Student: The target is subunit B of a class III extradiol ring-cleavage dioxygenase from Gammaproteobacteria, possibly just one domain of it: MSNIAFVSHGGGPLPVLGDPAHTELVNTLKSLSTELPAKPSVIVVVSAHWETDGFEITASAQPDLLYDYYGFPDESYKLTYPALGAPELAQELTNKLSKNGIKARLNKVRGYDHGVFIPLMLMYPDASIPVLEVSVDNTLDPELHWKMGEELGRALPDDALIIGSGFSFHNMRAFFSPKTGSFKSVVNHFQTWLDDTITQESFSVEDVKERWKGWADIDGGRFCHPREEHLIPAIVCHGAAQKQGSAIPFEALGVEARHFKW

The starting binder is a nanobody of 122 residues: AVQLQASGGGFVQPGGSLRLSCAASGFTGFGKRSGWFRQAPGKEREFVSAIKLVTGTTYYADSVKGRFTISRDNSKNTVYLQMNSLRAEDTATYYCAADLVDDGEFDDPDYWGQGTQVTVSS

Predicted structure:
Amino acid sequence: MSNIAFVSHGGGPLPVLGDPAHTELVNTLKSLSTELPAKPSVIVVVSAHWETDGFEITASAQPDLLYDYYGFPDESYKLTYPALGAPELAQELTNKLSKNGIKARLNKVRGYDHGVFIPLMLMYPDASIPVLEVSVDNTLDPELHWKMGEELGRALPDDALIIGSGFSFHNMRAFFSPKTGSFKSVVNHFQTWLDDTITQESFSVEDVKERWKGWADIDGGRFCHPREEHLIPAIVCHGAAQKQGSAIPFEALGVEARHFKW
Amino acid sequence: AVQLQASGGGFVQPGGSLRLSCAASGFTGFGKRSGWFRQAPGKEREFVSAIKLVTGTTYYADSVKGRFTISRDNSKNTVYLQMNSLRAEDTATYYCAADLVDDGEFDDPDYWGQGTQVTVSS
Repeated sequence: MSNIAFVSHGGGPLPVLGDPAHTELVNTLKSLSTELPAKPSVIVVVSAHWETDGFEITASAQPDLLYDYYGFPDESYKLTYPALGAPELAQELTNKLSKNGIKARLNKVRGYDHGVFIPLMLMYPDASIPVLEVSVDNTLDPELHWKMGEELGRALPDDALIIGSGFSFHNMRAFFSPKTGSFKSVVNHFQTWLDDTITQESFSVEDVKERWKGWADIDGGRFCHPREEHLIPAIVCHGAAQKQGSAIPFEALGVEARHFKW
Repeated sequence: AVQLQASGGGFVQPGGSLRLSCAASGFTGFGKRSGWFRQAPGKEREFVSAIKLVTGTTYYADSVKGRFTISRDNSKNTVYLQMNSLRAEDTATYYCAADLVDDGEFDDPDYWGQGTQVTVSS
């Protein structure tokens, strides 16, 4: 049973609005959720949409939603996901991270951004499981985020679910560009590189760490991620898992992408 | 395709006010920044104002600070420019523009609207 996943959360609220360019994303998220624990004790989401100096962890007992998008229908701003937080676990996690050299602190007021609530509305629609959100560090450094993953994996209960929420392709201008053969070839090269990095059983942990350090130098890397905040949660997940995983391919917005599970 | 429709221009006396609107179509809410430029006859197009669409952070050219206010309506994919205390030198064609990212200079936006004329004269 996998207890760590990286999900590509799509374009704002579109996955829950019935957008046809997100049909495969929605279906693959729902299928993925059947391969994850049905009732984990907590869901910890590392979200691309929260960048801080050091790491922050939500500590509200009843977090609100943060509708961090614009230009969508009015119903988008009325979405609900009433999952409780876990402030005691957040404090314990923050303490353990700090003891191991990770700059971490609580945030007692921030609610869940759409990188949290959109995939969870599809994967755990009952909202019956407590949720913690964790930021990415604003350096976006691969080594730091691998270490953060390691420490998350050590610090959390064995029955916790860790979700990295980003998008394996995140180039805003490219979403509005023609999807030519050369476009698809460049994207495929990097998505295949991600597959190899995350799934190839012959790679040691040291091999994987070196590959993550060099992701930006890979052909297609910076095309898929001009800025890498949507990729970074995958590194956290991989560091938490300390093993090779599986790839879940799909297409959304005319672009191939991936979820991953460990 | 993304299309930007600017409206709200007109004729006004000095000291008067106008409100410009820029409505986007084909724009799915993935854009990060929008704003206004203007061009008077014989002059180069110049920056007027911009807004980061998710955060609401605003920017103004020095020549319009304190007189112009940019705002947005998240659910209508529309940006507004409230122009108060208008002067003759504000006479220009006003163009709205949008950018899919907000991490560089707002001097080469991805999309441009058709202009709307503002004429300030007694």

What is the site like?

Tutor: Target helices supply L14, M172, R173 and F176. Its loops supply G11, D68, Y69, Y70, G71, F72, P226, R227 and L253, so aromatic and aliphatic surfaces mix with a few charges. All structures and binding changes here are computed predictions, not measurements. Numbering runs sequentially along each chain and follows no antibody scheme.

Student: The starting design is the incumbent, the best so far, against which a mutant is judged. What does L53M in CDR2 do?

Tutor: The starting design has no reliable placement on the target, so the partners of L53 are unknown. The substitution is predicted to diminish binding. The mutant cannot be placed either, and a cost from methionine's greater flexibility is only a guess.

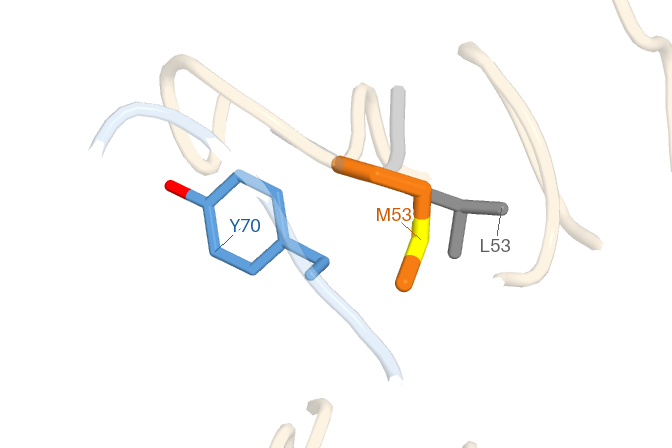
L53M is shown near target Y70, with the old side chain gray, the new one orange and target residues blue. The close-ups each come from a single predicted structure, whose polar contacts are dashed; the discussion ignores those that don't recur across predictions.

Student: What about G29K in CDR1?

Tutor: G29 likewise has no assignable contacts. Predicted affinity is lower with lysine, and the pose stays uncertain. Glycine allows backbone shapes that other residues resist, which this loop may need.

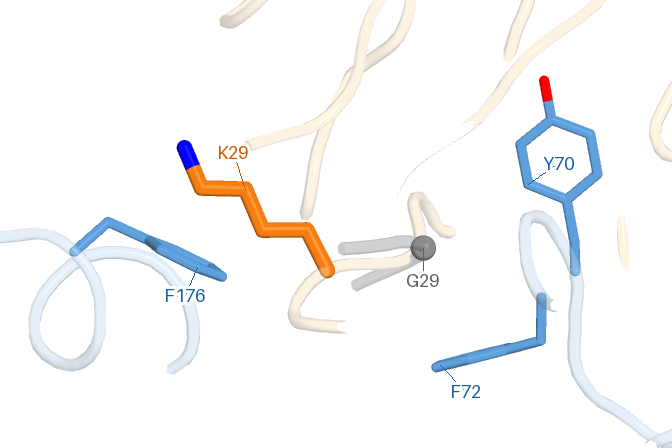
G29K is shown with target Y70, F72 and F176.

Student: D110W exchanges a CDR3 acid for a large aromatic. How does it fare?

Tutor: What D110 touches is unresolved at this stage. The result is a predicted loss, again without a dependable pose. Either removing the charge or adding bulk could be responsible.

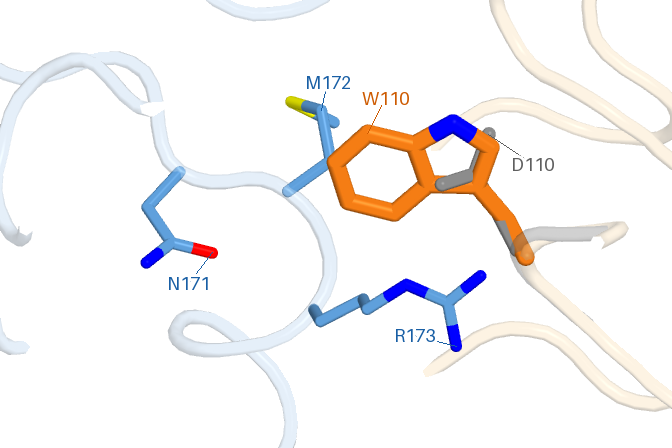
D110W is shown with target N171, M172 and R173, with the old binder laid onto the new pose.

Student: And L53F, back in CDR2?

Tutor: This puts a ring in place of the same leucine, whose partners remain unknown. Predicted affinity decreases, and no clear placement emerges. Since methionine and phenylalanine are both hydrophobic, the position may prefer leucine's particular shape.

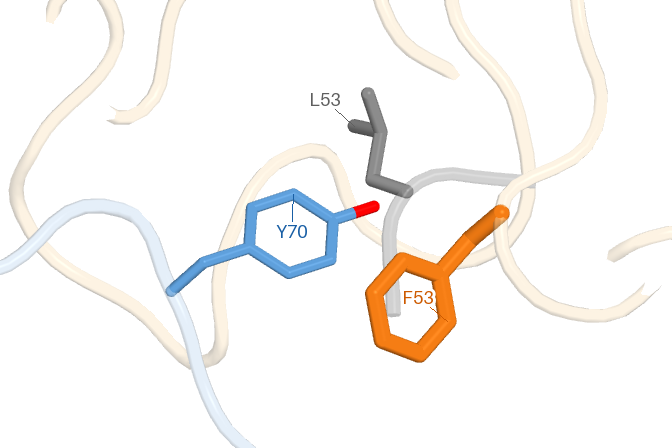
L53F is shown with target Y70.

Student: What happens with the reverse exchange in CDR1, F30L?

Tutor: The neighbours of F30 cannot be assigned in the incumbent. Leucine is predicted to diminish binding. With this mutant's pose also unsettled, I can only suggest that the ring's broader surface matters.

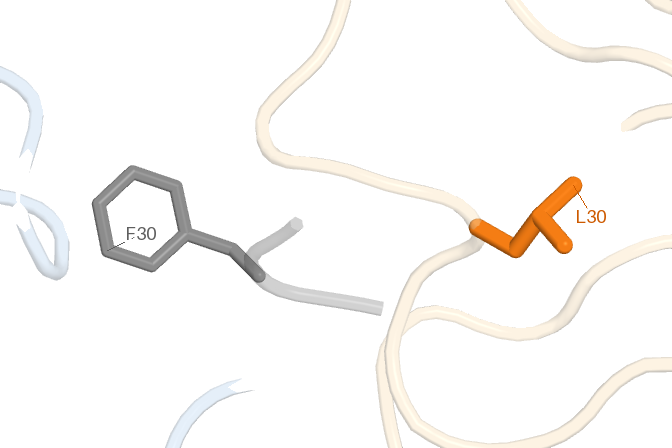
F30L is shown with the old binder laid onto the new pose and no target residue near enough to draw.

Student: V54I adds a single carbon in CDR2. What follows?

Tutor: V54 has no established partners, and predicted affinity is about the same after the substitution. I54 does have a definable position, against target D68 and Y69, but the extra carbon appears to offer no advantage. The incumbent keeps valine.

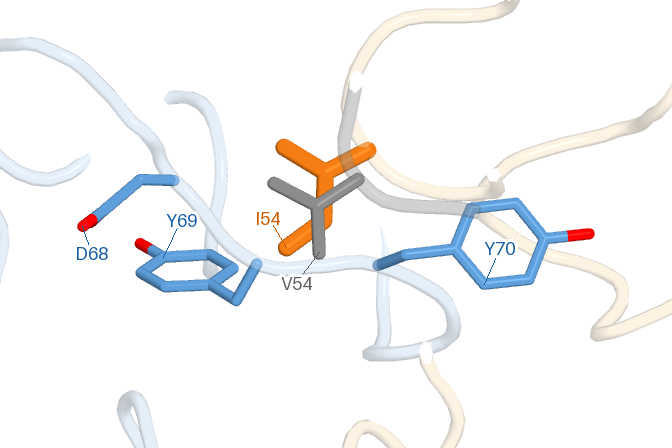
V54I is shown with target D68, Y69 and Y70.

Student: How about G31D in CDR1?

Tutor: The surroundings of G31 are undefined. Aspartate brings a predicted loss and leaves the placement unresolved. A short, charged side chain may be poorly suited here, since taking it out of water is costly.

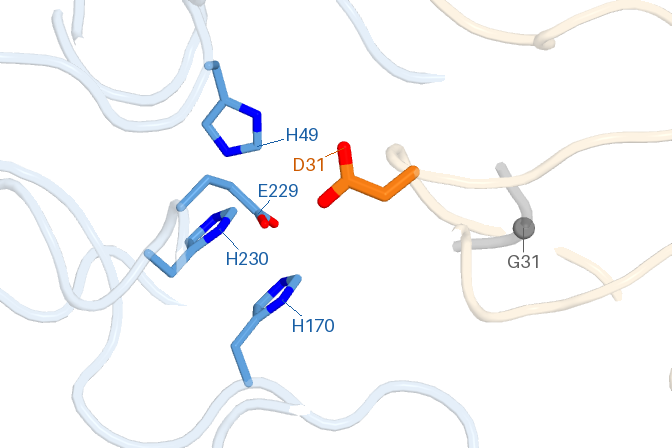
G31D is shown with target H49, H170, E229 and H230, with the old binder laid onto the new pose.

Student: What does D99L do in CDR3?

Tutor: It replaces an acid of unknown contacts with a hydrophobic side chain. Predicted affinity is lower. The charge may be useful, though this mutant offers no trustworthy pose to show how.

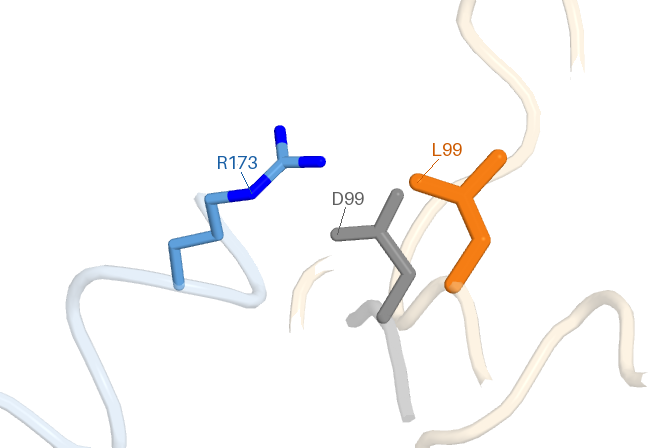
D99L is shown with target R173.

Student: And G31L in CDR1?

Tutor: The starting point is again a glycine with no known partners. Leucine is predicted to boost binding, and this mutant becomes the incumbent. L31 just grazes target Y70. A nonpolar group beside that ring could explain why leucine is favored over both glycine and aspartate, although so light a contact is probably an incomplete explanation.

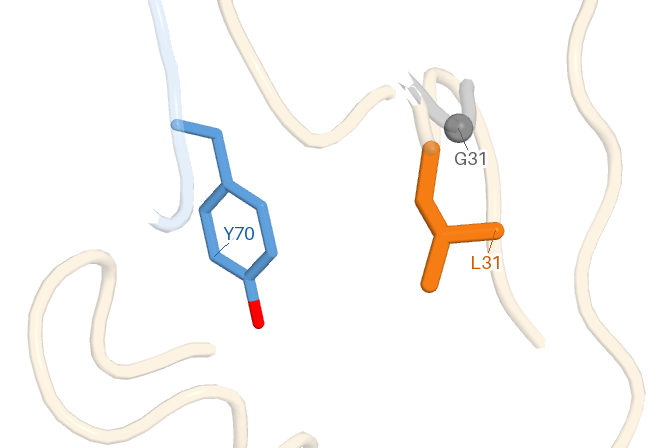
G31L is shown with target Y70.

Student: With L31 carried forward, what does D108E in CDR3 do?

Tutor: D108 makes no persistent contact with the target. Predicted binding is essentially unchanged, so the incumbent stays. E108 finds no lasting partner either, and binder L100 loses its packing against target M172 at no evident cost. The length of this acid seems to matter little.

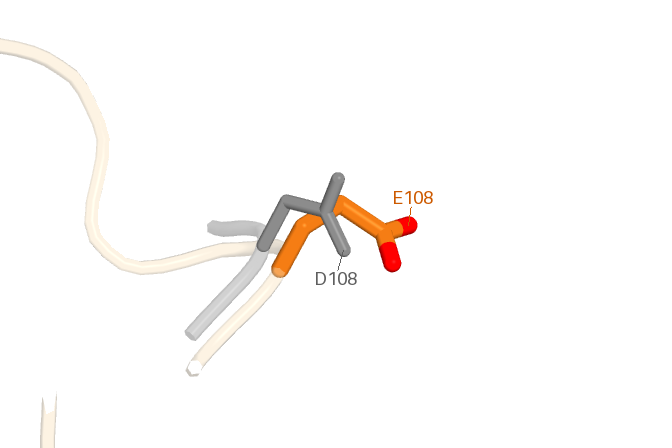
D108E is shown with no target residue near enough to draw.

Student: K32G removes a CDR1 side chain altogether. What is the effect?

Tutor: K32 only brushes target M172. Predicted affinity holds about level, and the substitution is not adopted. G32 has no stable contact with the target, which suggests that the lysine's light touch contributes little.

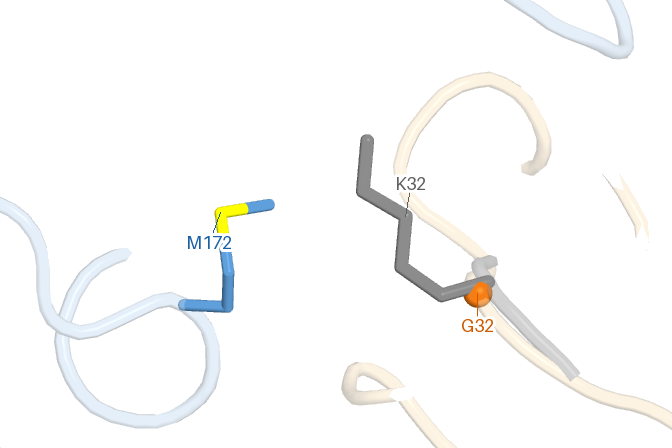
K32G is shown with target M172.

Student: What about L100W in CDR3?

Tutor: L100 lies against target M172, R173 and F176. Tryptophan gives a predicted loss. W100 keeps R173 and F176 but gives up M172, and although binder N74 gains packing on target Y77, other contacts go. Binder F30 leaves target L253, while target R173 loses both its salt bridge to binder D99 and its packing with binder V101. The bulky ring probably shifts the surrounding interface.

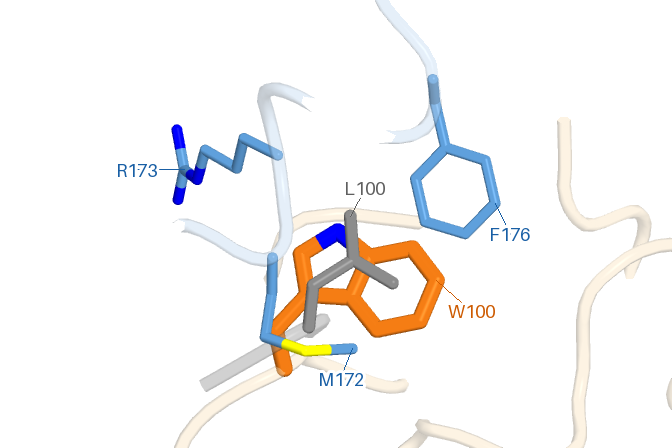
L100W is shown with target M172, R173 and F176.

Student: And L100I, at the same position?

Tutor: Here the leucine resting on target M172, R173 and F176 becomes its isomer. Predicted affinity decreases. I100 reaches the same residues, but binder D110 no longer packs against target R173. Branching nearer the backbone may disturb the local fit. Together with the tryptophan result, this suggests that both size and shape matter here.

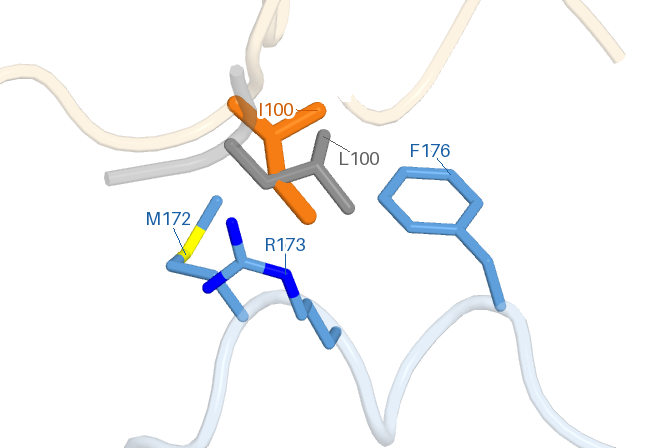
L100I is shown with target M172, R173 and F176.

Student: How does T28L in CDR1 compare with the incumbent?

Tutor: T28 makes glancing contact with target Y70 and G71. Leucine gives a predicted gain and joins L31 in the new incumbent. L28 touches the same residues just as lightly. Meanwhile binder R72 loses its packing on target Y70, and binder N74 loses a backbone-to-backbone hydrogen bond with target G71. The contacts do not explain this result.

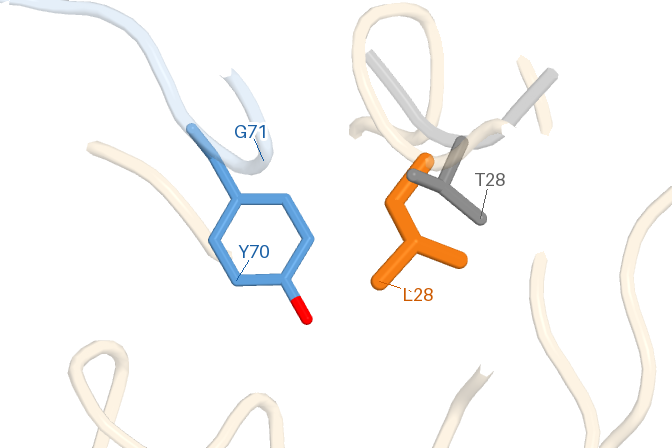
T28L is shown with target Y70 and G71.

Student: What does D103Y in CDR3 do?

Tutor: D103 rests against target R227. Predicted affinity increases with tyrosine, making this mutant the incumbent. Y103 sits against that same arginine. An acid might look like the natural partner, but D103 is modelled as packing there without a salt bridge. An aromatic ring may give the arginine's chain and flat charged group a broader surface to lie on.

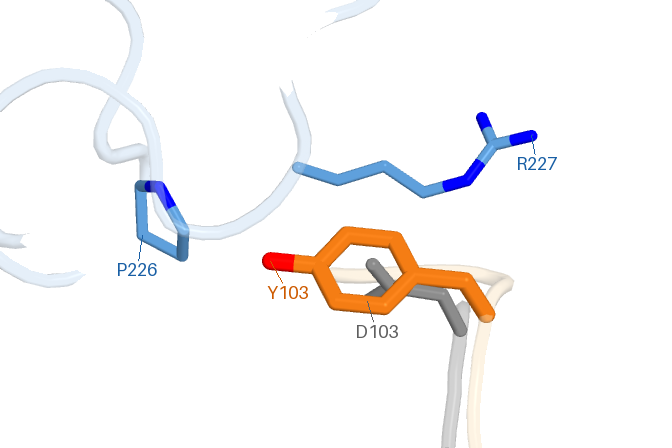
D103Y is shown with target P226 and R227.

Student: Which design is best overall?

Tutor: The one carrying T28L, G31L and D103Y, whose predicted affinity is far higher than the starting design's and whose interface is modelled with confidence. Its sequence is: AVQLQASGGGFVQPGGSLRLSCAASGFLGFLKRSGWFRQAPGKEREFVSAIKLVTGTTYYADSVKGRFTISRDNSKNTVYLQMNSLRAEDTATYYCAADLVDYGEFDDPDYWGQGTQVTVSS

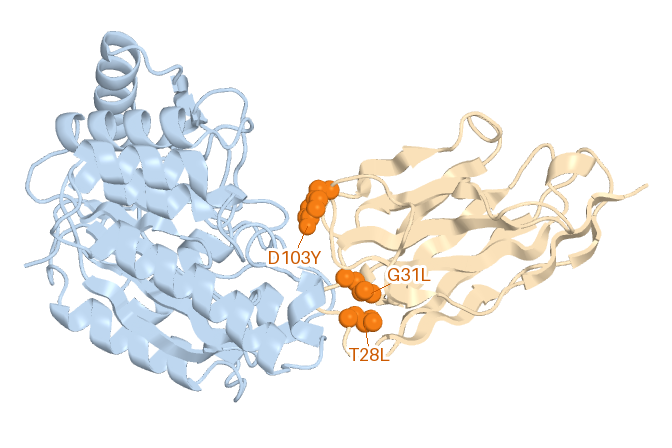
The whole final complex is shown with the target pale blue, the binder pale orange and the side chains changed by T28L, G31L and D103Y as orange spheres.

Student: So what does this target want from a binder?

Tutor: The predictions favor hydrophobic CDR1 and CDR2 side chains against the target's aromatic loop. Binder F27 meets target F72, and binder L31 and L53 gather on target Y70, along with the polar framework residue N74. Binder V54 covers target D68 and Y69, and isoleucine does about as well there in the starting design. Binder F30 nestles among target G11, L14, F72, M172, F176 and L253, a setting that seems to call for its full ring. Leucine is also preferred at binder position 28, for unclear reasons.

In CDR3, the predictions favor surrounding target R173. Binder D99 and D110 form salt bridges with it, V101 packs against it, and L100 spans it and its target neighbours M172 and F176. In hindsight, those bridges may explain the predicted losses on replacing either acid. At target R227, by contrast, the predictions favor a tyrosine at binder position 103 over an acid that merely packs.

They argue against hydrophobic replacements for binder D99 and D110, enlarging or reshaping L53 and L100, shrinking F30, and placing lysine at 29 or aspartate at 31. Binder positions 32 and 108 appear more forgiving, on the evidence of one substitution each.